The target is D-ribose pyranase from Alphaproteobacteria.

Target sequence: MQYGADNRIINGTIAAALATLHHGEVIFIADAGGVIASSVQVPIVDLGIAPGLVSIEQLLPLLRDNGDIERAIVAEPMEAQSPQKYKFVVDTFGKERVTTVPYRPSMYAIRNASKLIIRTGDYSVHGNVALVGGYASADVKFIRNTEVGDIRILPD

Starting binder: MKKYTKEELKMGKFLLLATAQAFGDDESLENILKKLNYDFEEVKEAFDPEEFELFKEFQKEYDNDPELYGDDEDDFFKAYLEFVEKKSQ

A model of the two together, with the target as the first chain:
């Protein structure tokens, strides 16, 4: 028997970010292979200890269980290039709560606008996962403003 | 009203397009663009359908031949601006 719940987050920076995560805010989970430009002003928690440690399989369920995460955003190529990791993201959040976007420029823009970056030791190709704060309720529906190639700005 | 240079507005519109692919509500887009140092309403009001079509054309060209473009996020935007410049000649 261990003290406390096994799914507990004890990193103070991550716990605080989850506790204050509002609708539409992002916690960005960065893979190990990407370079984050020094001009990016987002706080970074570096959990990249070694290849495969910390992995998204270790991290994502903890974040899901300790925050109000309405959906995950991944790059469109992830399904083809890291299919097991993509399947894990889908299994973790549900297919209806996983959004894909073009890798460029959308994943960069989302990363640069995030509340917190958590860097992992996960070397999966296109292994970045952006977690969007909001209602985790199954009844909340998400409306995409754009389809591929189009912009549509909702009136409300 | 003229809060941005012409170049800054091009970047703001580019960022609006990029983030609108992932977010469906104005509140989220406003918060996101604000974190990127842009006012959502100013950028949206300056949006030009021709620029949107050029972005779609560039994205298709990039998808067909990614070796023409670099890996860095700054390289992608610079390539887009060069693409737009070539089309205007």
């Amino acid at each position: 028997m261990q003290y406390g719940a096994d799914n507990r987050i004890i990193n103070g920076t991550i716990a605080a970010a989850l506790a204050t995560l509002h609708h539409g805010e992002v916690i960005f989970i960065a893979d190990a292979g990407g370079v984050i430009a020094s001009s990016v002003q987002v706080p970074i928690v570096d959990l990249g200890i070694a290849p495969g440690l910390v992995s998204i399989e270790q991290l994502l369920p903890l974040l899901r269980d300790n925050g109000d995460i309405e959906r995950a955003i991944v790059a469109e190529p992830m399904e083809a290039q890291s299919p097991q990791k993509y399947k894990f993201v889908v299994d973790t959040f549900g297919k209806e709560r996983v959004t894909t976007v073009p890798y460029r420029p959308s994943m960069y823009a989302i990363r640069n606008a995030s509340k917190l970056i958590i860097r992992t030791g996960d070397y999966s190709v296109h292994g970045n996962v952006a977690l969007v704060g909001g209602y985790a309720s199954a009844d909340v529906k998400f409306i995409r403003n754009t389809e591929v190639g189009d912009i549509r700005i909702l009136p409300d | 009203m003229k809060k941005y240079t012409k170049e800054e507005l091009k970047m703001g519109k580019f960022l609006l397009l990029a983030t609108a692919q992932a977010f469906g509500d104005d509140e989220s887009l406003e918060n996101i663009l604000k974190k990127l140092n842009y006012d959502f309403e100013e950028v949206k009001e300056a949006f030009d359908p021709e620029e949107f079509e050029l972005f779609k054309e560039f994205q298709k060209e990039y998808d067909n031949d990614p070796e023409l473009y670099g890996d860095d996020e700054d390289d992608f935007f610079k390539a887009y601006l060069e693409f737009v410049e070539k089309k205007s000649q």

All structures and binding outcomes here are predictions, untested by experiment.

The first variant combines L36→E in binder helix 2 with Y38→F in the following loop, and predicted affinity decreases. L36 rests against target N112 and A113, whereas glutamate only grazes them. Position 38 has no lasting contact with either side chain. Trading nonpolar packing for a charge is the likely cost, though the mutations are not tested separately. The starting design remains the baseline.

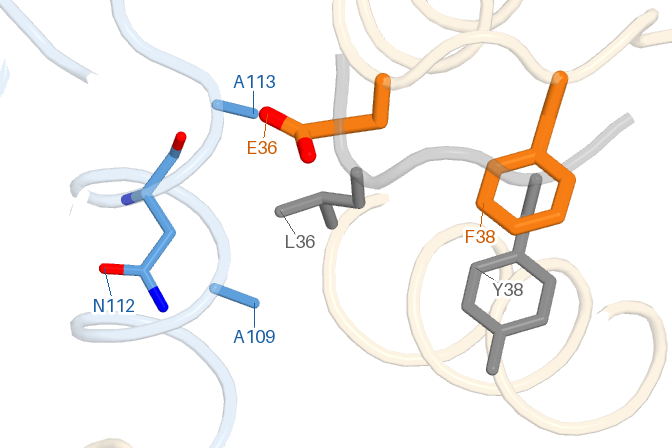
L36→E and Y38→F near target A109, N112 and A113, with old side chains in gray, new ones in orange and target residues in blue. These views use one predicted model apiece and draw its polar contacts as dashes; some don't hold up in repeat predictions, and the text doesn't count them.

With N31→L and K35→R, both in helix 2, computed binding goes up. R35 keeps the lysine's contact with target A113, lies against K115 and forms a salt bridge with E25. Position 31 only brushes target H23, before and after. Arginine's broad, charged tip suits a carboxylate partner and may explain the gain, but the leucine could also contribute. Both mutations enter the baseline.

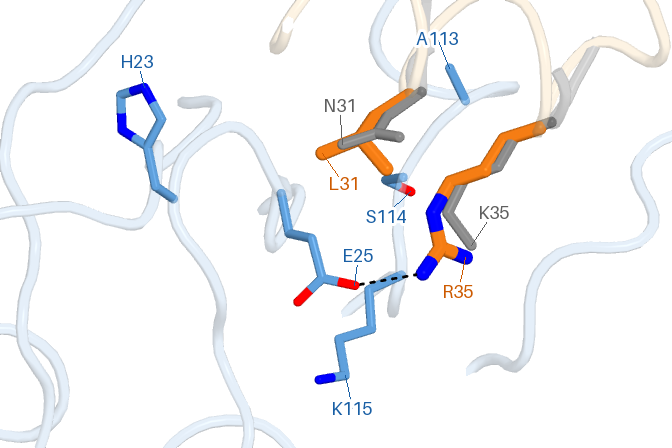
K35→R and N31→L with target H23, E25, A113 and K115.

T19→W in helix 1, together with D26→V in helix 2, is strongly disfavored by the calculation. No reliable binding arrangement emerges, so the new contacts cannot be read. In the baseline, T19 sits against target A109 and D26 has no persistent partner. An indole plausibly cannot fit where threonine does, although an effect of the valine cannot be excluded. Neither is kept.

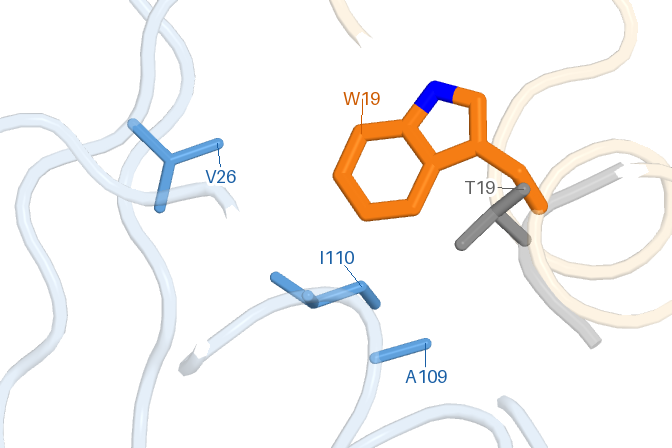
T19→W with target V26, A109 and I110.

F52→L in helix 4 leaves predicted affinity about the same. The baseline phenylalanine does not consistently reach the target, while leucine touches target R152. Elsewhere, the backbone of binder D71 loses its hydrogen bond to target Y108. These changes may offset each other or simply matter little, and F52 stays.

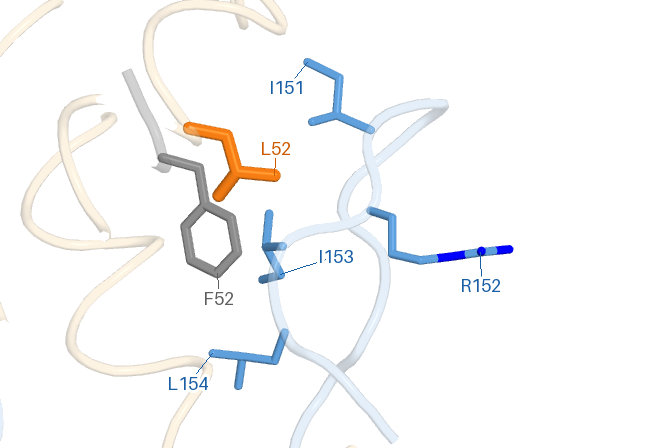
F52→L beside target I151, R152, I153 and L154.

The next variant carries I32→W in helix 2 and F47→I in a loop, and the modelled interaction gets much weaker. W32 keeps the contact with target A113 and hydrogen bonds to its backbone, while I47 retains target L154 but loses I153. The binder also shifts: its A18 and T19 come away from target P105 and A109, and its A22 loses a backbone hydrogen bond to target R71. Disturbing helix 1 probably outweighs the contacts gained along helix 2, though either mutation could be responsible. The baseline is unchanged.

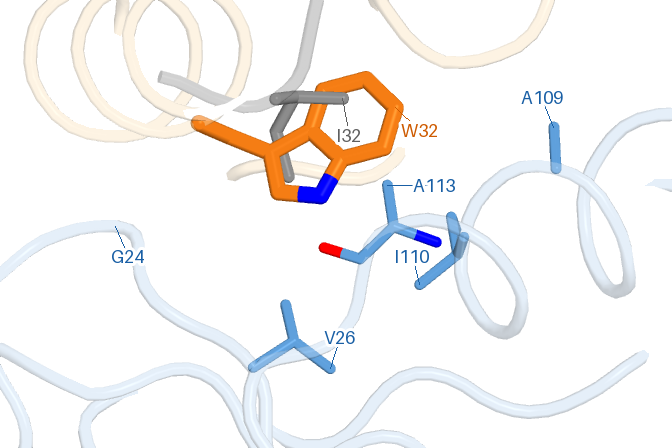
I32→W among target G24, V26, A109, I110 and A113.

For D25→Y, in the loop after helix 1, computed binding goes down. The aspartate is marginally in touch with target H23 and T146, and tyrosine finds no stable partner. A small polar group may suit this turn better than a ring, but such faint contacts do not settle the cause. The binder keeps D25.

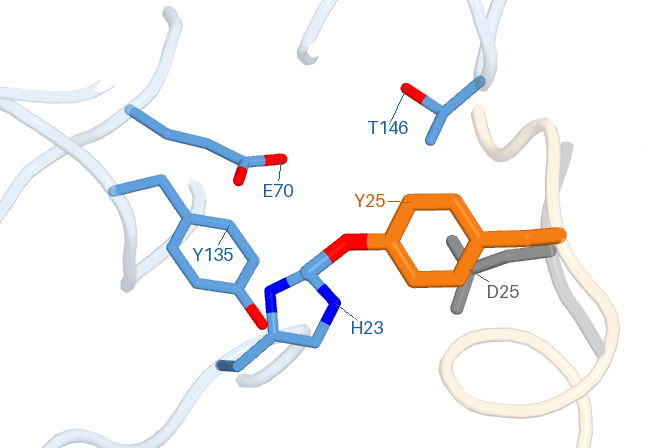
D25→Y with target H23, E70, Y135 and T146.

Pairing L15→F in helix 1 with R35→Y in helix 2 is computed to be unfavorable. F15 makes fuller contact with target A109 than leucine does. Y35 lies along target E25, A113, S114 and K115, with a hydrogen bond to E25 replacing the salt bridge. The lost charge or the added bulk on helix 1 could account for the drop, despite the extra packing. Both mutations are discarded.

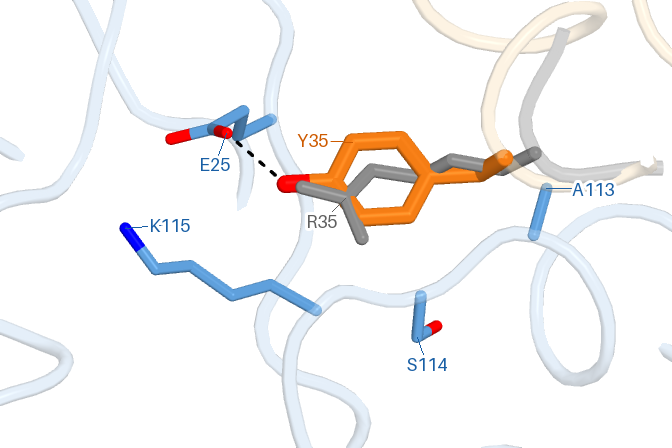
R35→Y with target E25, A113, S114 and K115.

When R35→K in helix 2 accompanies F76→Y in helix 5, computed binding is essentially unchanged. Lysine keeps target A113 but gives up E25 and K115, and binder T19 loses its contact with target A109. Y76 covers target R104 and P105 as phenylalanine does. The salt bridge therefore seems dispensable, unless the tyrosine compensates for it. The baseline retains R35 and F76.

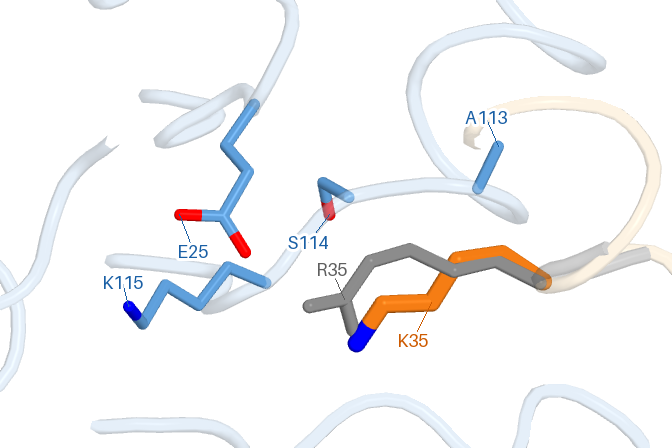
R35→K with target E25, A113, S114 and K115.

K34→E and L36→Y, both in helix 2, are together roughly neutral in the calculation. Position 34 stays out of the interface. Y36 preserves the leucine's packing against target N112 and A113 and adds a hydrogen bond to the A109 backbone. The binder shifts, gaining contacts with target R152 and I153 while losing others at P105, Y108 and N112. Position 36 appears to tolerate a larger residue that maintains the packing, but the pair is not adopted.

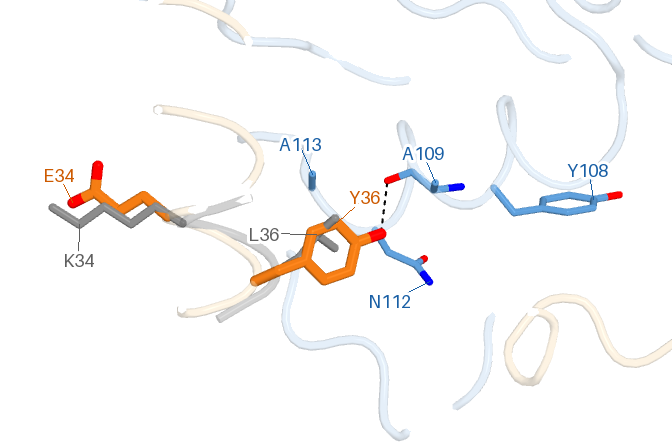
L36→Y and K34→E with target Y108, A109, N112 and A113.

With E73→L alone, in helix 5, predicted affinity increases. Glutamate touches target Y108, forms a salt bridge with R111 and hydrogen bonds to N112. Leucine gives up the polar bonds and nestles against Y108, A109 and N112. Nearby, binder F76 reaches target Y108, and the backbones of binder L68 and D71 bond to target R104 and R111, respectively, although some other contacts lapse. This patch, with its ring and methyl group, seems to prefer nonpolar cover. L73 joins the baseline.

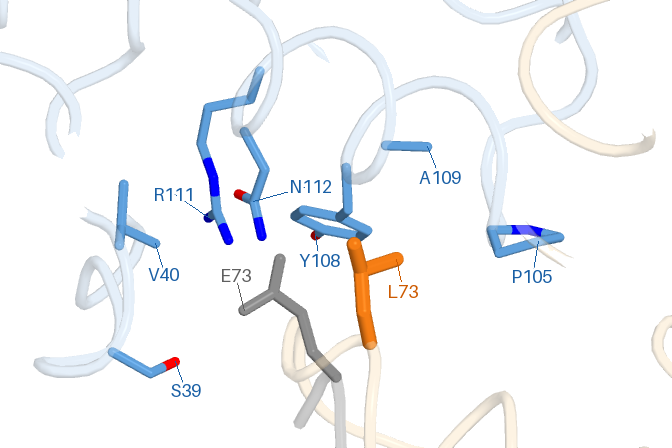
E73→L with target Y108, A109, R111 and N112.

A variant with R35→F in helix 2 and L73→Q in helix 5 sends computed binding sharply down. F35 touches target E25 and A113 but cannot form the salt bridge, and it loses K115. Q73 hydrogen bonds to target N112 without the leucine's packing. Since leucine helps on its own, its removal probably contributes, and a ring beside the charged E25 may add to the penalty. R35 and L73 stay.

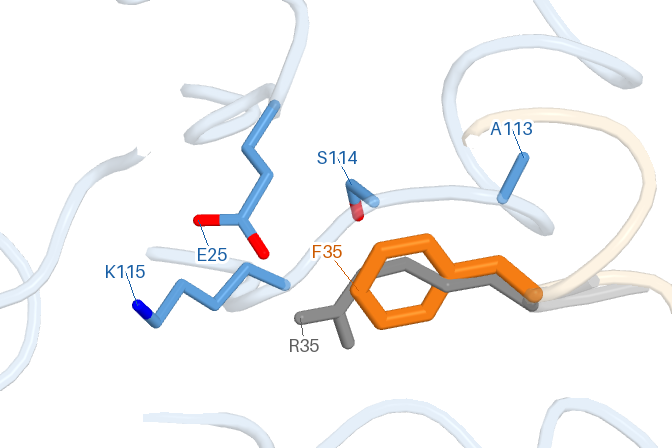
R35→F with target E25, A113, S114 and K115.

F58→W and D63→N, both in helix 4, make the modelled interaction much stronger. Neither original residue engages the target consistently. The larger W58 now reaches target P105, a natural pairing of an aromatic face with a proline ring. N63 settles against target Y103 and R104 and hydrogen bonds to the R104 backbone. Binder F23 also regains target I110. Both mutations add contacts, so the credit cannot be divided, and both are carried forward.

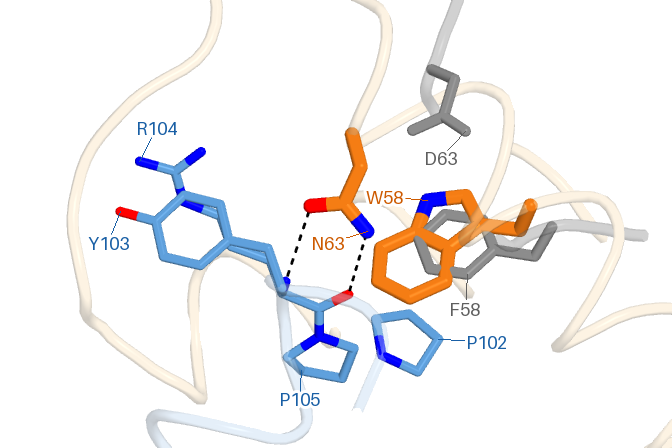
D63→N and F58→W with target P102, Y103, R104 and P105.

After A18→Q in helix 1, predicted affinity decreases steeply. Alanine lies against target S106 and bonds to it through the binder backbone. Glutamine keeps this, adds further hydrogen bonding to S106 and touches P105. However, binder F55 and Q59 lose their hold on target P105, and Q59 loses its bond to the target R104 backbone. The longer side chain apparently crowds out helix 4, so A18 is retained.

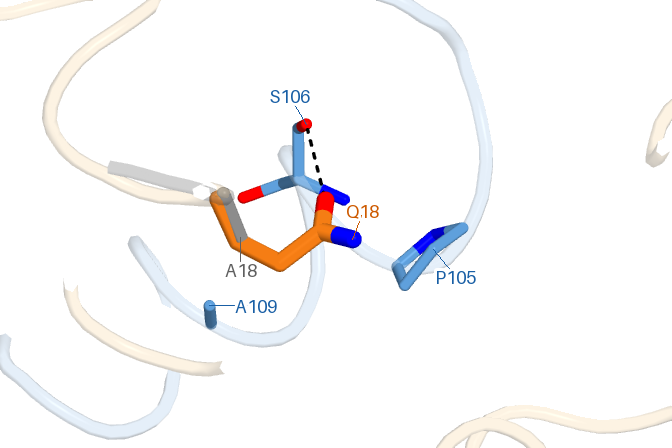
A18→Q with target P105, S106 and A109.

D65→N, in the loop after helix 4, makes no appreciable difference to computed binding. Neither side chain holds a contact with the target, which fits the indifference to losing this charge. The baseline keeps D65.

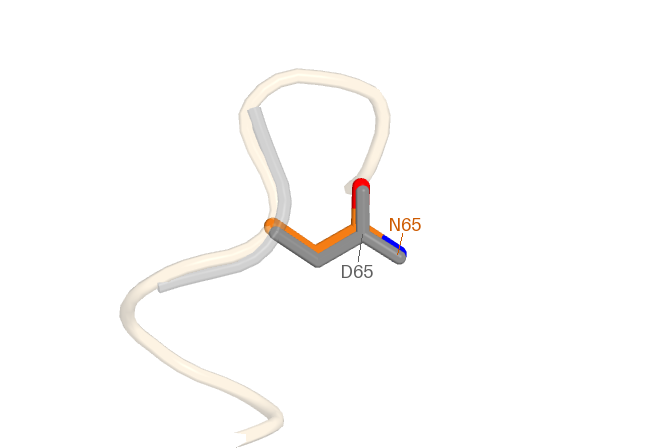
D65→N, with no target residue near enough to be shown.

Q21→P in helix 1, combined with the same loop mutation D65→N, is disfavored by the calculation. Q21 rests on target P102 and hydrogen bonds to S106, whereas proline only skims T99 and V101. Binder N63 also loses target Y103, and N65 again has no partner. Because D65→N alone is neutral, proline is the likely cause: it cannot reproduce the side-chain hydrogen bond and may strain the helix. The variant is set aside.

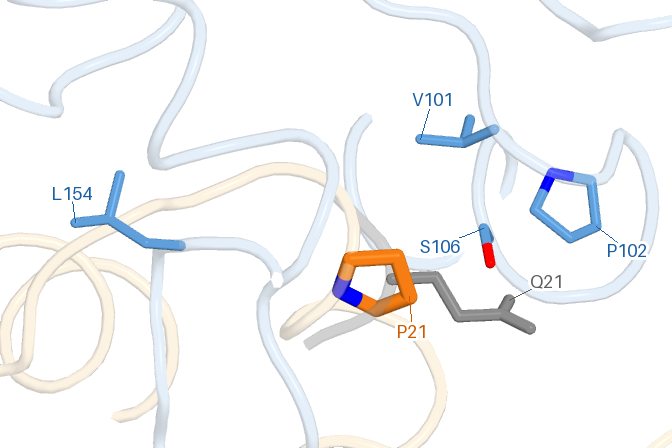
Q21→P with target V101, P102, S106 and L154.

The best design overall carries N31→L, K35→R, F58→W, D63→N and E73→L. Its predicted binding is far better than that of the start, and its interface is modelled with confidence.

Final binder: MKKYTKEELKMGKFLLLATAQAFGDDESLELILKRLNYDFEEVKEAFDPEEFELFKEWQKEYNNDPELYGDDLDDFFKAYLEFVEKKSQ

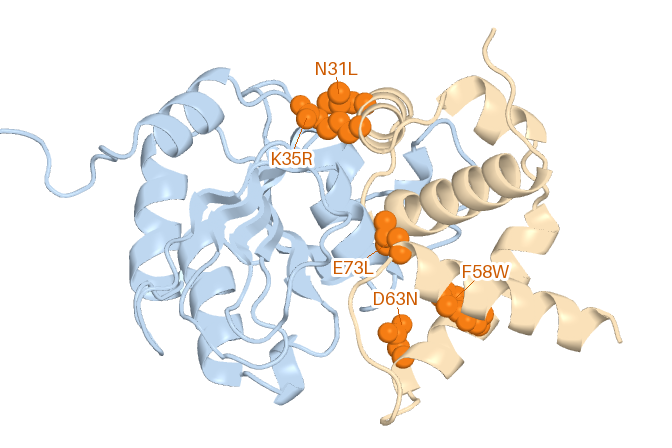
The final complex, with the target in pale blue, the binder in pale orange and side chains that differ from the start as orange spheres.

The predictions favor a binder that closely covers the target stretch from P102 to A113. Aromatic residues at binder positions 14, 55, 58 and 76 gather around target P105, while the amides of binder Q21, Q59 and N63 hydrogen bond to target S106 or the R104 backbone. W58 and N63 together give the largest computed gain. At binder position 73, leucine is preferred to glutamate against target Y108, A109 and N112.

Along helix 2, the predictions favor keeping the packing of binder I32 and L36 against target A113, with tyrosine apparently tolerated at 36. Position 35, near target E25, does best in variants with a positive side chain, although arginine's advantage over lysine is uncertain. Binder F23 supplies nonpolar contact with target I73, I110 and V132, and the mutations tried at binder positions 52 and 65 matter little.

The calculation argues against replacing the binder's small A18 with glutamine, Q21 with proline or D25 with tyrosine. On the less direct evidence of paired mutations, it also disfavors tryptophan at 19 or 32, an aromatic residue at 35, glutamate at 36 and glutamine at 73. Added contacts are a poor guide by themselves to predicted affinity, especially when a larger side chain displaces neighbors that already fit.